Substitutions in a nanobody against a Hoylesella DUF4177 domain-containing protein

Target, the DUF4177 domain-containing protein from Hoylesella: MQQKVITIAKRFQAVDQYYLNLDSITKDINDKGWIIKQIISTSFEHQPFGQEARYPVLAVTLLIEHP

Starting nanobody, numbered sequentially along the chain: DVQLVESGGGLVQAGGSLRLSCAASGFTFSGSDMYWGRQAPGKGREWVSGIGSDGSKKAYASSVKGRFTISRDNAKNTLYLQMNNLKPEDTALYYCVKEGFDDDDDDGWDEEIFYWGQGTQVTVSS

Folding the sequences together gives this model.
Amino acid sequence: MQQKVITIAKRFQAVDQYYLNLDSITKDINDKGWIIKQIISTSFEHQPFGQEARYPVLAVTLLIEHP
Amino acid sequence: DVQLVESGGGLVQAGGSLRLSCAASGFTFSGSDMYWGRQAPGKGREWVSGIGSDGSKKAYASSVKGRFTISRDNAKNTLYLQMNNLKPEDTALYYCVKEGFDDDDDDGWDEEIFYWGQGTQVTVSS
């Protein structure tokens, strides 16, 4: 049994609707044998990883487990 | 399987220095942007520094700029963080962070995925 922590993030543009497309990403995680155990955090901020952004970054940090 | 193993943490007095290392395996290290993140007690995870796959395009959080230096050795699959002039506020669990969930799939998504290592503890005493 292994556990890992991942963050899923998207930087938006002015014309974007602000959402994450989690359906395909979570399906791929499950297809690789991982189960999402916990949502550790969510954030909606203008300070993305490594750069200030003019538009927000939406991020979800997950604990995943491979039985 | 992607593995990120941080080392080099420890207890140090304010004003001191530490060098963190991250041994990476299970993916093409030279093709991946890499980052350092940290988590102080009772706080959320935050970005510290990032470096492009070829060792260029270095970036730092404003709180560490001028004191921390990120680097990488692609021949040794190792990421580094030189931390100088350490302050008690730098006390945290420090994580090596890889862009991408695994080595064999990065197609088709606008969203970015970041994988965090297990971390190495840095404690700065006053």

All structures and binding effects described here were computed, and none was confirmed by experiment.

1. With E111I/E112Y, the nanobody was predicted to bind the target more loosely. In the starting design, CDR3 residue E111 lay against target I8, K10, N21 and I25 and hydrogen-bonded to the N21 backbone, while E112 paired backbone to backbone with target A9. Isoleucine cannot make that side-chain hydrogen bond, but the variant could not be placed reliably, leaving the cause uncertain. The starting design remained the template.

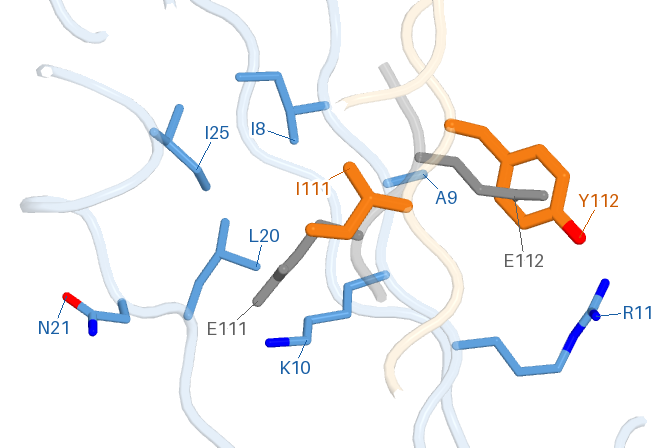
E111I/E112Y near target I8, A9, K10, N21 and I25, with old side chains gray, new ones orange and target residues blue. Here and below, any dashes link polar atoms that lie close in one sampled model; a bond that most other predictions lack is treated as absent in the text.

2. W109N/E111I/E112Y tightened the predicted hold on the target and became the template. The nanobody shifted: N109 and I111 rested against target K10, whereas W109 had touched target I25 and D28. Y112 kept the pairing with target A9, D110 gained a backbone bond to target R11, and F101 left target I6, K32 and W34. Only W109N separated this variant from the first, so removing the bulky tryptophan probably let the loop extend its pairing along the target strand.

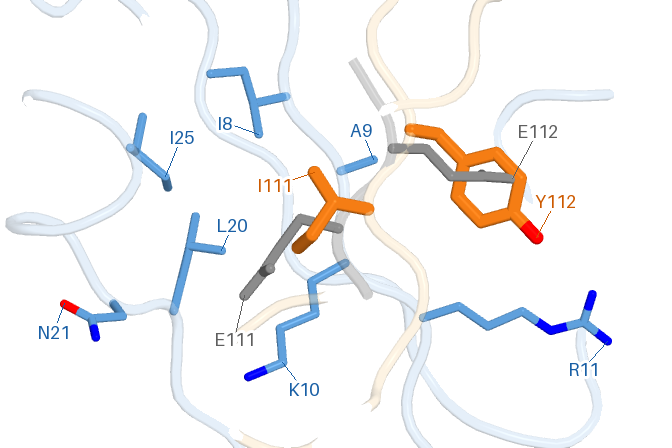
The E111I/E112Y portion of the variant, near target I8, A9, K10, R11 and I25.

3. The modeled complex suggested that D33N tightened binding relative to the template, and it was carried forward. This CDR1 substitution removed a negative charge with little change in size. Neither side chain made lasting contact with the target, so the contacts did not explain the gain.

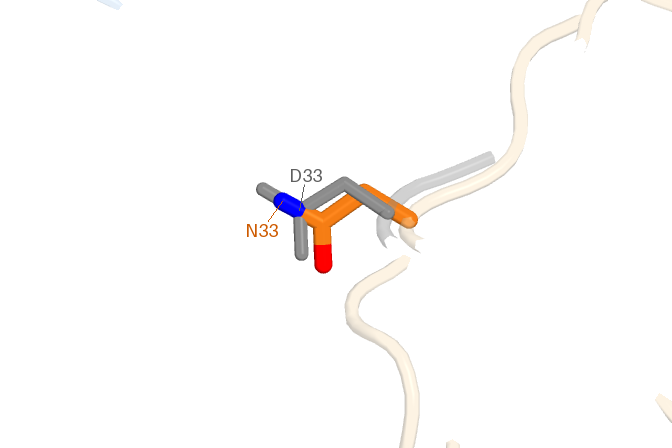
D33N, with no target residue close enough to be drawn.

4. Y112H/F114E/Y115W was predicted to bind far more loosely and was discarded. In the template, Y112 and F114 paired with the backbone of target A9 and T7, F114 rested on target T7, A9 and F49, and Y115 touched target I6. The variant had no dependable binding position. A charge in place of the nonpolar F114 ring was a plausible cause, though it was not tested alone.

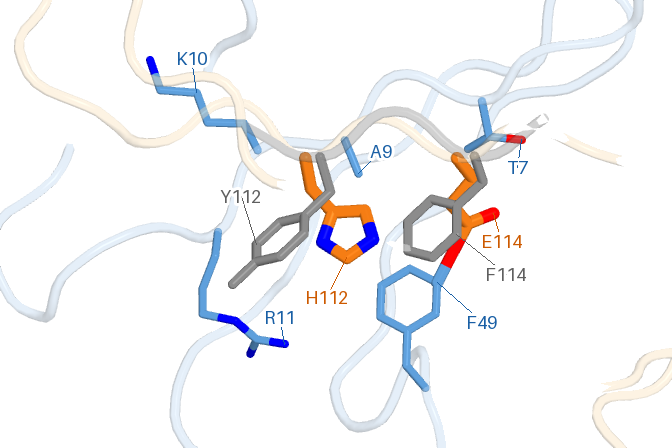
Y112H/F114E near target T7, A9, K10, R11 and F49.

5. With G100E/D110P, the predicted hold was tighter, and both substitutions entered the template. Position 100 in CDR3 had no persistent target contact before or after. P110 preserved the backbone bond to target R11 and added contact with target R11 and Q13. Proline restricts backbone motion and may have steadied the loop, although a contribution from G100E could not be excluded.

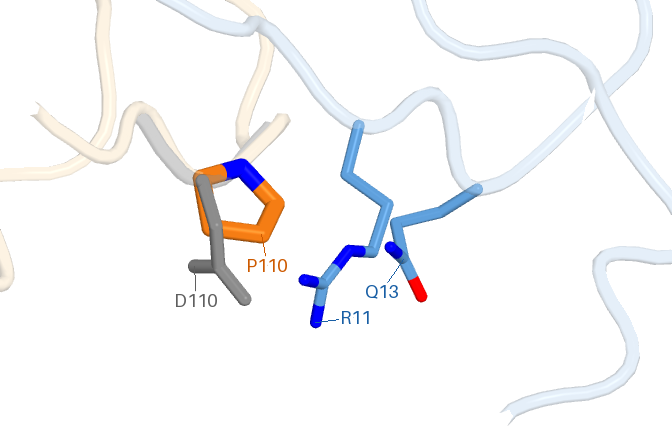
D110P beside target R11 and Q13.

6. Modeling indicated that D105Y/Y112W loosened binding, so the template was kept. Y105 gave up the aspartate's salt bridge with target K10 and lay against target helix residues S24 and I25. W112 added side-chain contact with target A9, and D106 reached target N21. However, N109 lost target F12 and Q13, and P110 lost its backbone bond to target R11. The new contacts apparently did not compensate for the disturbed loop.

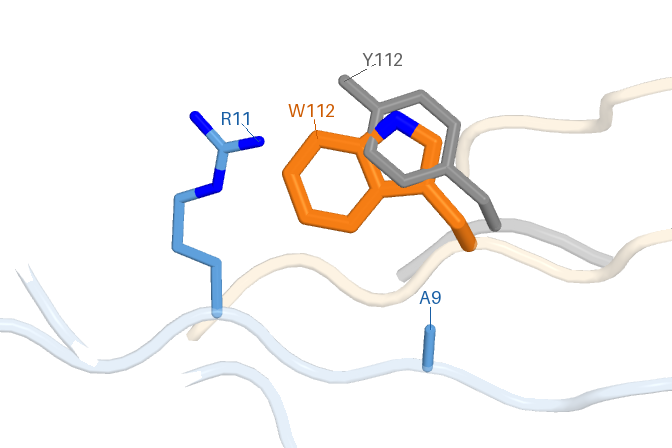
Y112W beside target A9 and R11.

7. The Y35I/D107W variant was expected to bind more loosely and was set aside. In CDR1, the shorter I35 lost the tyrosine's contact with target F49. W107 traded a salt bridge with target K10 for contact with target Q17 and Y19. Framework residues R45 and W47 also separated from target V5 and F49, respectively. Either substitution could have been responsible.

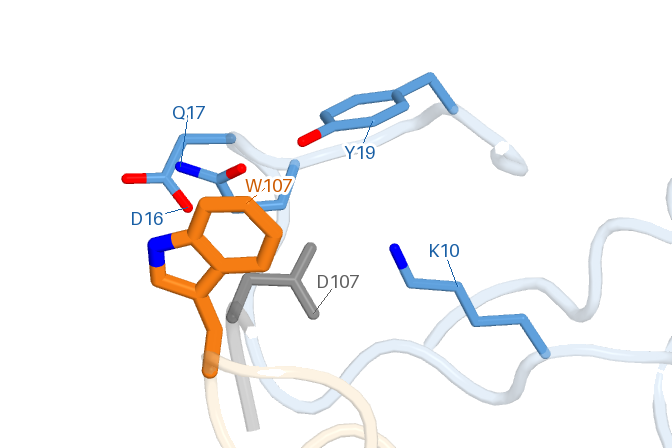
D107W among target K10, D16, Q17 and Y19.

8. D107R left the predicted hold about the same and was not adopted. D107 had formed a salt bridge with target K10 while sitting near the like-charged target D16; R107 bridged to D16 instead. With both charges available on the target, the reversal seemed to exchange one ion pair for a comparable one.

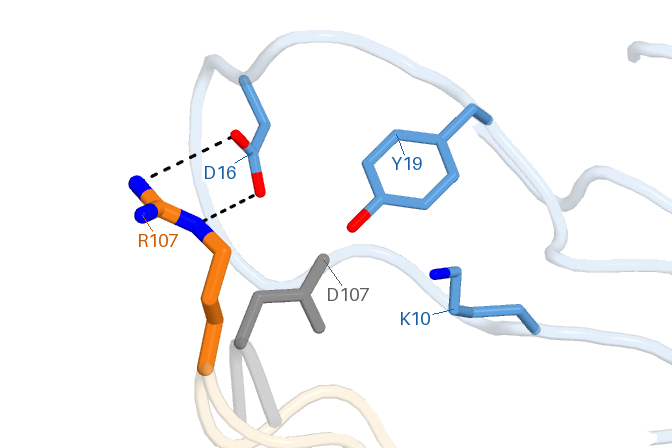
D107R near target K10, D16 and Y19.

9. In the modeled complex, Y35R/K58T tightened binding, and this variant became the template. R35 kept the contact that tyrosine had made with target F49; arginine's long chain and flat, charged tip can both lie well against an aromatic ring. Position 58 in CDR2 had no stable target contact as lysine or threonine. The contacts did not reveal which substitution brought the gain.

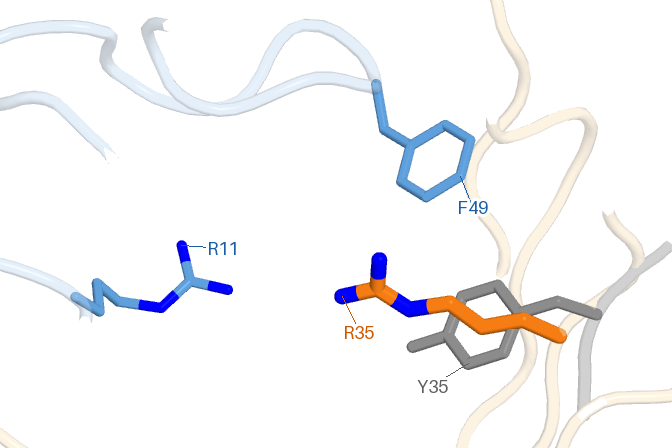
Y35R near target R11 and F49.

10. D105E/Y112W/F114A was predicted to bind far more loosely and was dropped. Position 105, by now disengaged from the target, stayed so as glutamate. W112 and A114 kept their backbone bonds, but W112 touched target A9 in place of R11, and A114 lacked the ring that had covered target T7 and A9. P110 also lost side-chain contact with target R11. Backbone pairing thus appeared insufficient without the surrounding side-chain contacts.

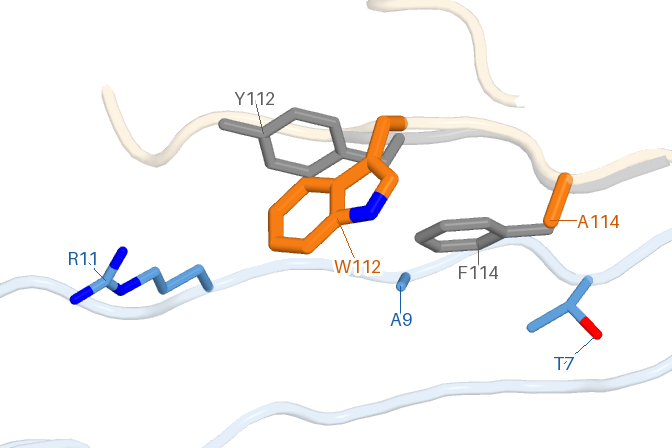
Y112W/F114A along target T7, A9 and R11.

11. With R35S/D102N, the computed hold was looser, and the template stood. S35 no longer reached target F49, and N102 lost the aspartate's marginal contact with target I25. F114 gained contact with target F49, but A59 lost it, and P110 lost side-chain contact with target R11. As with isoleucine, the result was consistent with a need for length at position 35.

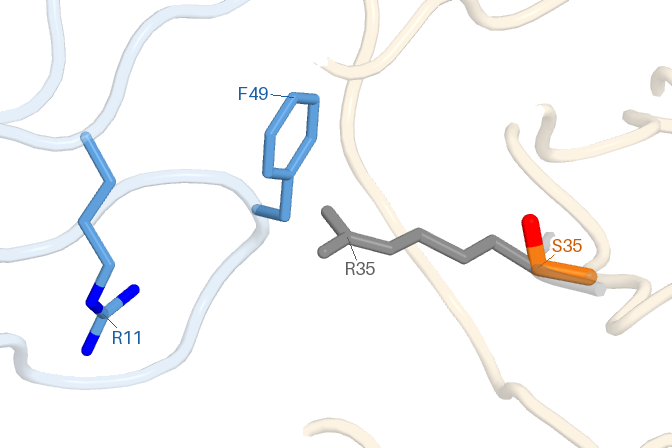
R35S near target R11 and F49.

12. The model suggested that Y112D/F114D greatly loosened binding, and neither substitution was retained. The template's rings had rested on target R11 (Y112) and on target T7 and A9 (F114). No trustworthy arrangement emerged for the variant. Short, charged aspartates would cover little of this surface and generally favor strand structure less than aromatic residues do.

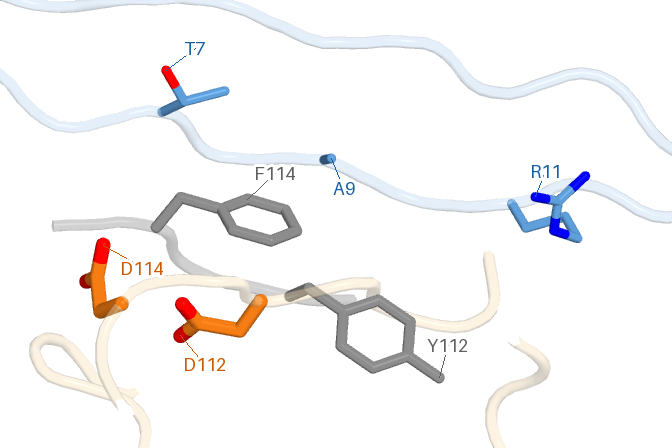
Y112D/F114D along target T7, A9 and R11.

13. D107W/I111N was expected to bind far more loosely and was rejected. W107 lost the salt bridge with target K10 and found no steady partner. N111 replaced the isoleucine's nonpolar contacts with target K10 and I25 by hydrogen bonds to the backbone of target A9 and R11. N109 lost target F12 and Q13, and P110 lost its bond to target R11. The asparagine may have competed for the backbone that normally anchored the loop.

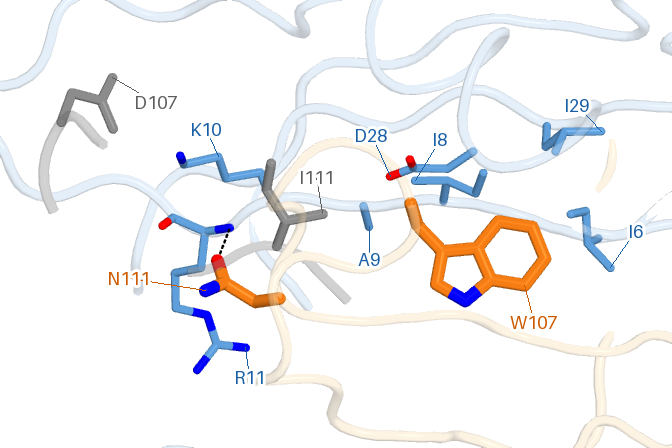
D107W/I111N near target I8, A9, K10, R11 and D28.

14. D107S/N109D loosened the predicted hold and was not carried forward. S107 made a hydrogen bond to target K10 in place of the salt bridge. D109 kept the asparagine's contacts with target K10 and F12 and its bond to the target Q13 backbone, while P110 lost side-chain contact with target R11. Moving the negative charge along the loop apparently failed to replace the ion pair.

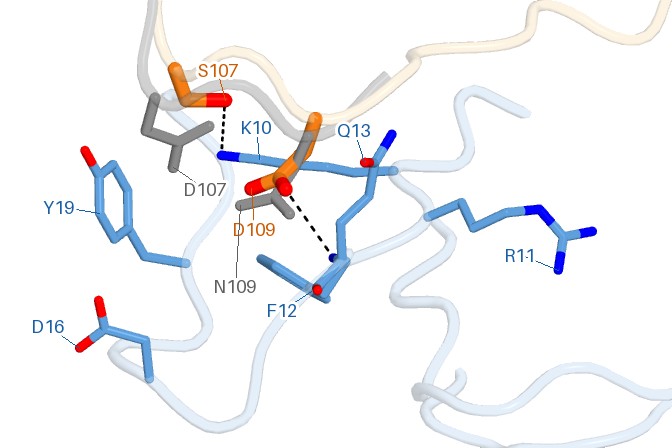
D107S/N109D near target K10, F12, Q13 and D16.

15. Modeling suggested that A59S/G108P loosened binding, leaving the template unchanged. In CDR2, A59 had rested against target F49, which the more polar S59 only grazed. P108, like the glycine, merely brushed target Q13, but neighboring P110 lost side-chain contact with target R11. Poorer contact with the aromatic ring or an overconstrained loop could each have contributed.

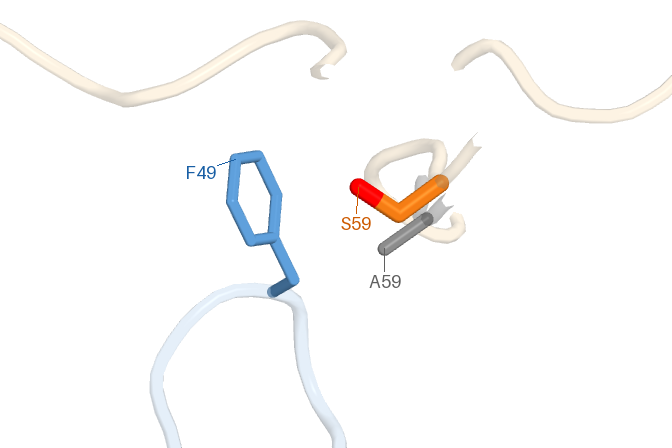
A59S beside target F49.

16. With I113L/F114G/Y115W, the nanobody was predicted to bind far more loosely, and the variant was discarded. I113 had only skimmed target I6 and T7, whereas F114 had covered target T7 and A9 and Y115 had touched target I6. The variant's position could not be established. Glycine removed the ring and added flexibility within the paired strand, making it the likeliest cause.

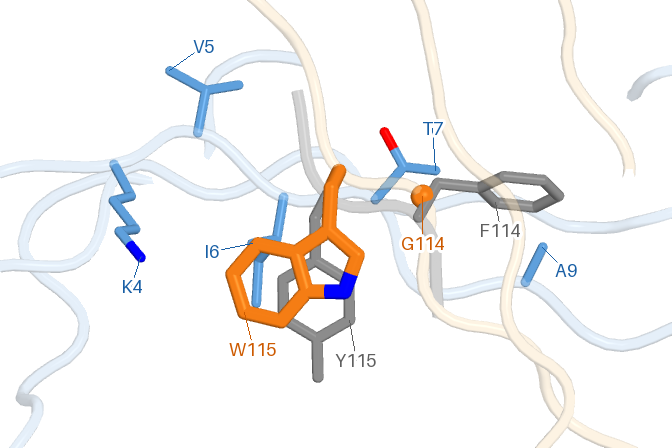
F114G/Y115W along target K4, V5, I6, T7 and A9.

17. Y112V/I113Q made the computed hold far looser and was not kept. V112 preserved the backbone pairing with target A9 but lost the tyrosine's contact with target R11, from which the P110 side chain also withdrew. Q113 remained peripheral, brushing target T7 and I8. Uncovering target R11 may have mattered, though these modest contact changes did not fully explain so large a drop.

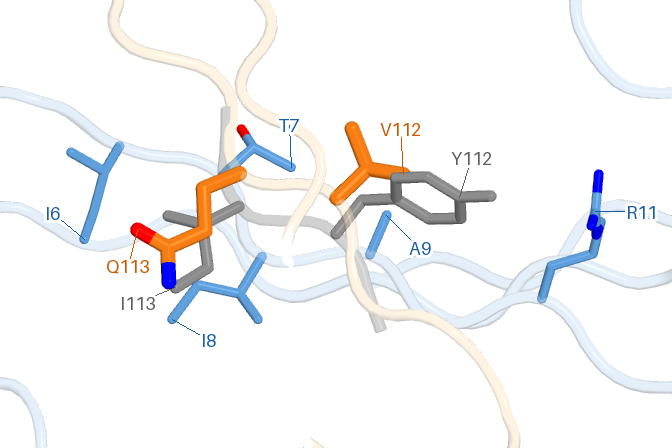
Y112V/I113Q along target I6, T7, I8, A9 and R11.

18. The modeled complex indicated that R35S/D107I/P110L greatly loosened binding, so the template was retained. S35 lost target F49, and I107 lost the salt bridge with target K10. L110 kept its backbone bond and contact with target R11 but lost target Q13, while D102 came near the like-charged target D28. These losses probably accumulated.

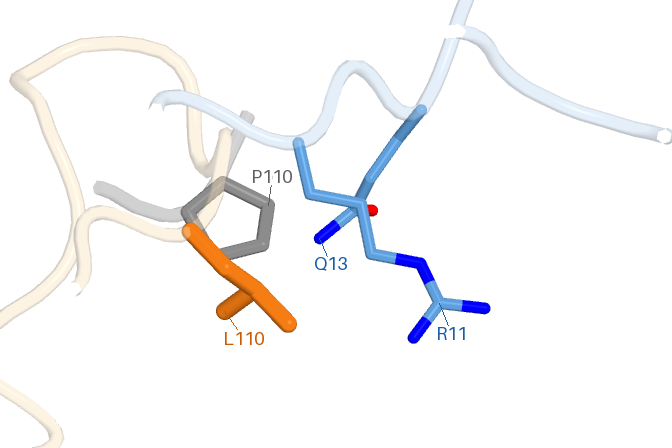
P110L beside target R11 and Q13.

The best design was variant 9, carrying D33N/Y35R/K58T/G100E/W109N/D110P/E111I/E112Y. It had a confidently modeled interface and was predicted to bind far more tightly than the starting nanobody.

Final nanobody: DVQLVESGGGLVQAGGSLRLSCAASGFTFSGSNMRWGRQAPGKGREWVSGIGSDGSKTAYASSVKGRFTISRDNAKNTLYLQMNNLKPEDTALYYCVKEEFDDDDDDGNPIYIFYWGQGTQVTVSS

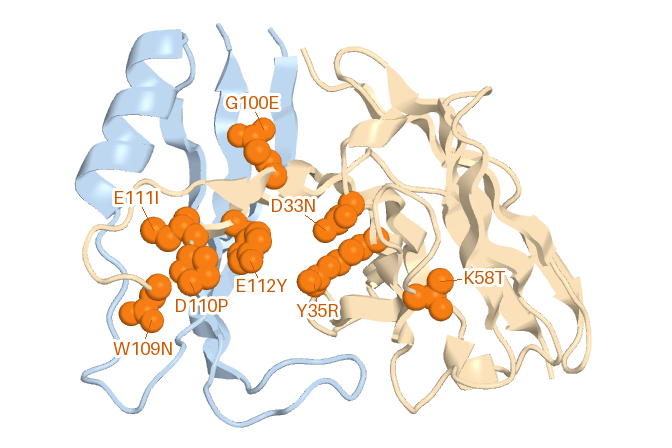
The final complex, with the target pale blue, the nanobody pale orange and side chains that differ from the start as orange spheres.

The predictions favored a binder that paired along the target's strand from V5 to R11, through the backbones of W116, F114, Y112 and P110. On that segment they favored phenylalanine at 114 over target T7 and A9, tyrosine at 112 and proline at 110 against target R11, and nonpolar isoleucine at 111 against target K10 and I25. Alongside I111 and Y112, asparagine was preferred to tryptophan at 109, where it reached the target Q13 backbone. Binder position 107 accepted either charge, pairing with target K10 or D16. Target F49 was best served by a long side chain at binder position 35, together with W47 and A59. The binder's D1, V2, R45, D104 and Y115, never varied alone, supplied further contacts.

The predictions argued most strongly against small or acidic residues at binder positions 112 and 114. They also disfavored shortening residue 35, placing an uncharged residue at 107, and changes that pulled N109 and P110 away from the target. Most of these preferences came from combined substitutions, so the role of each position remained an inference.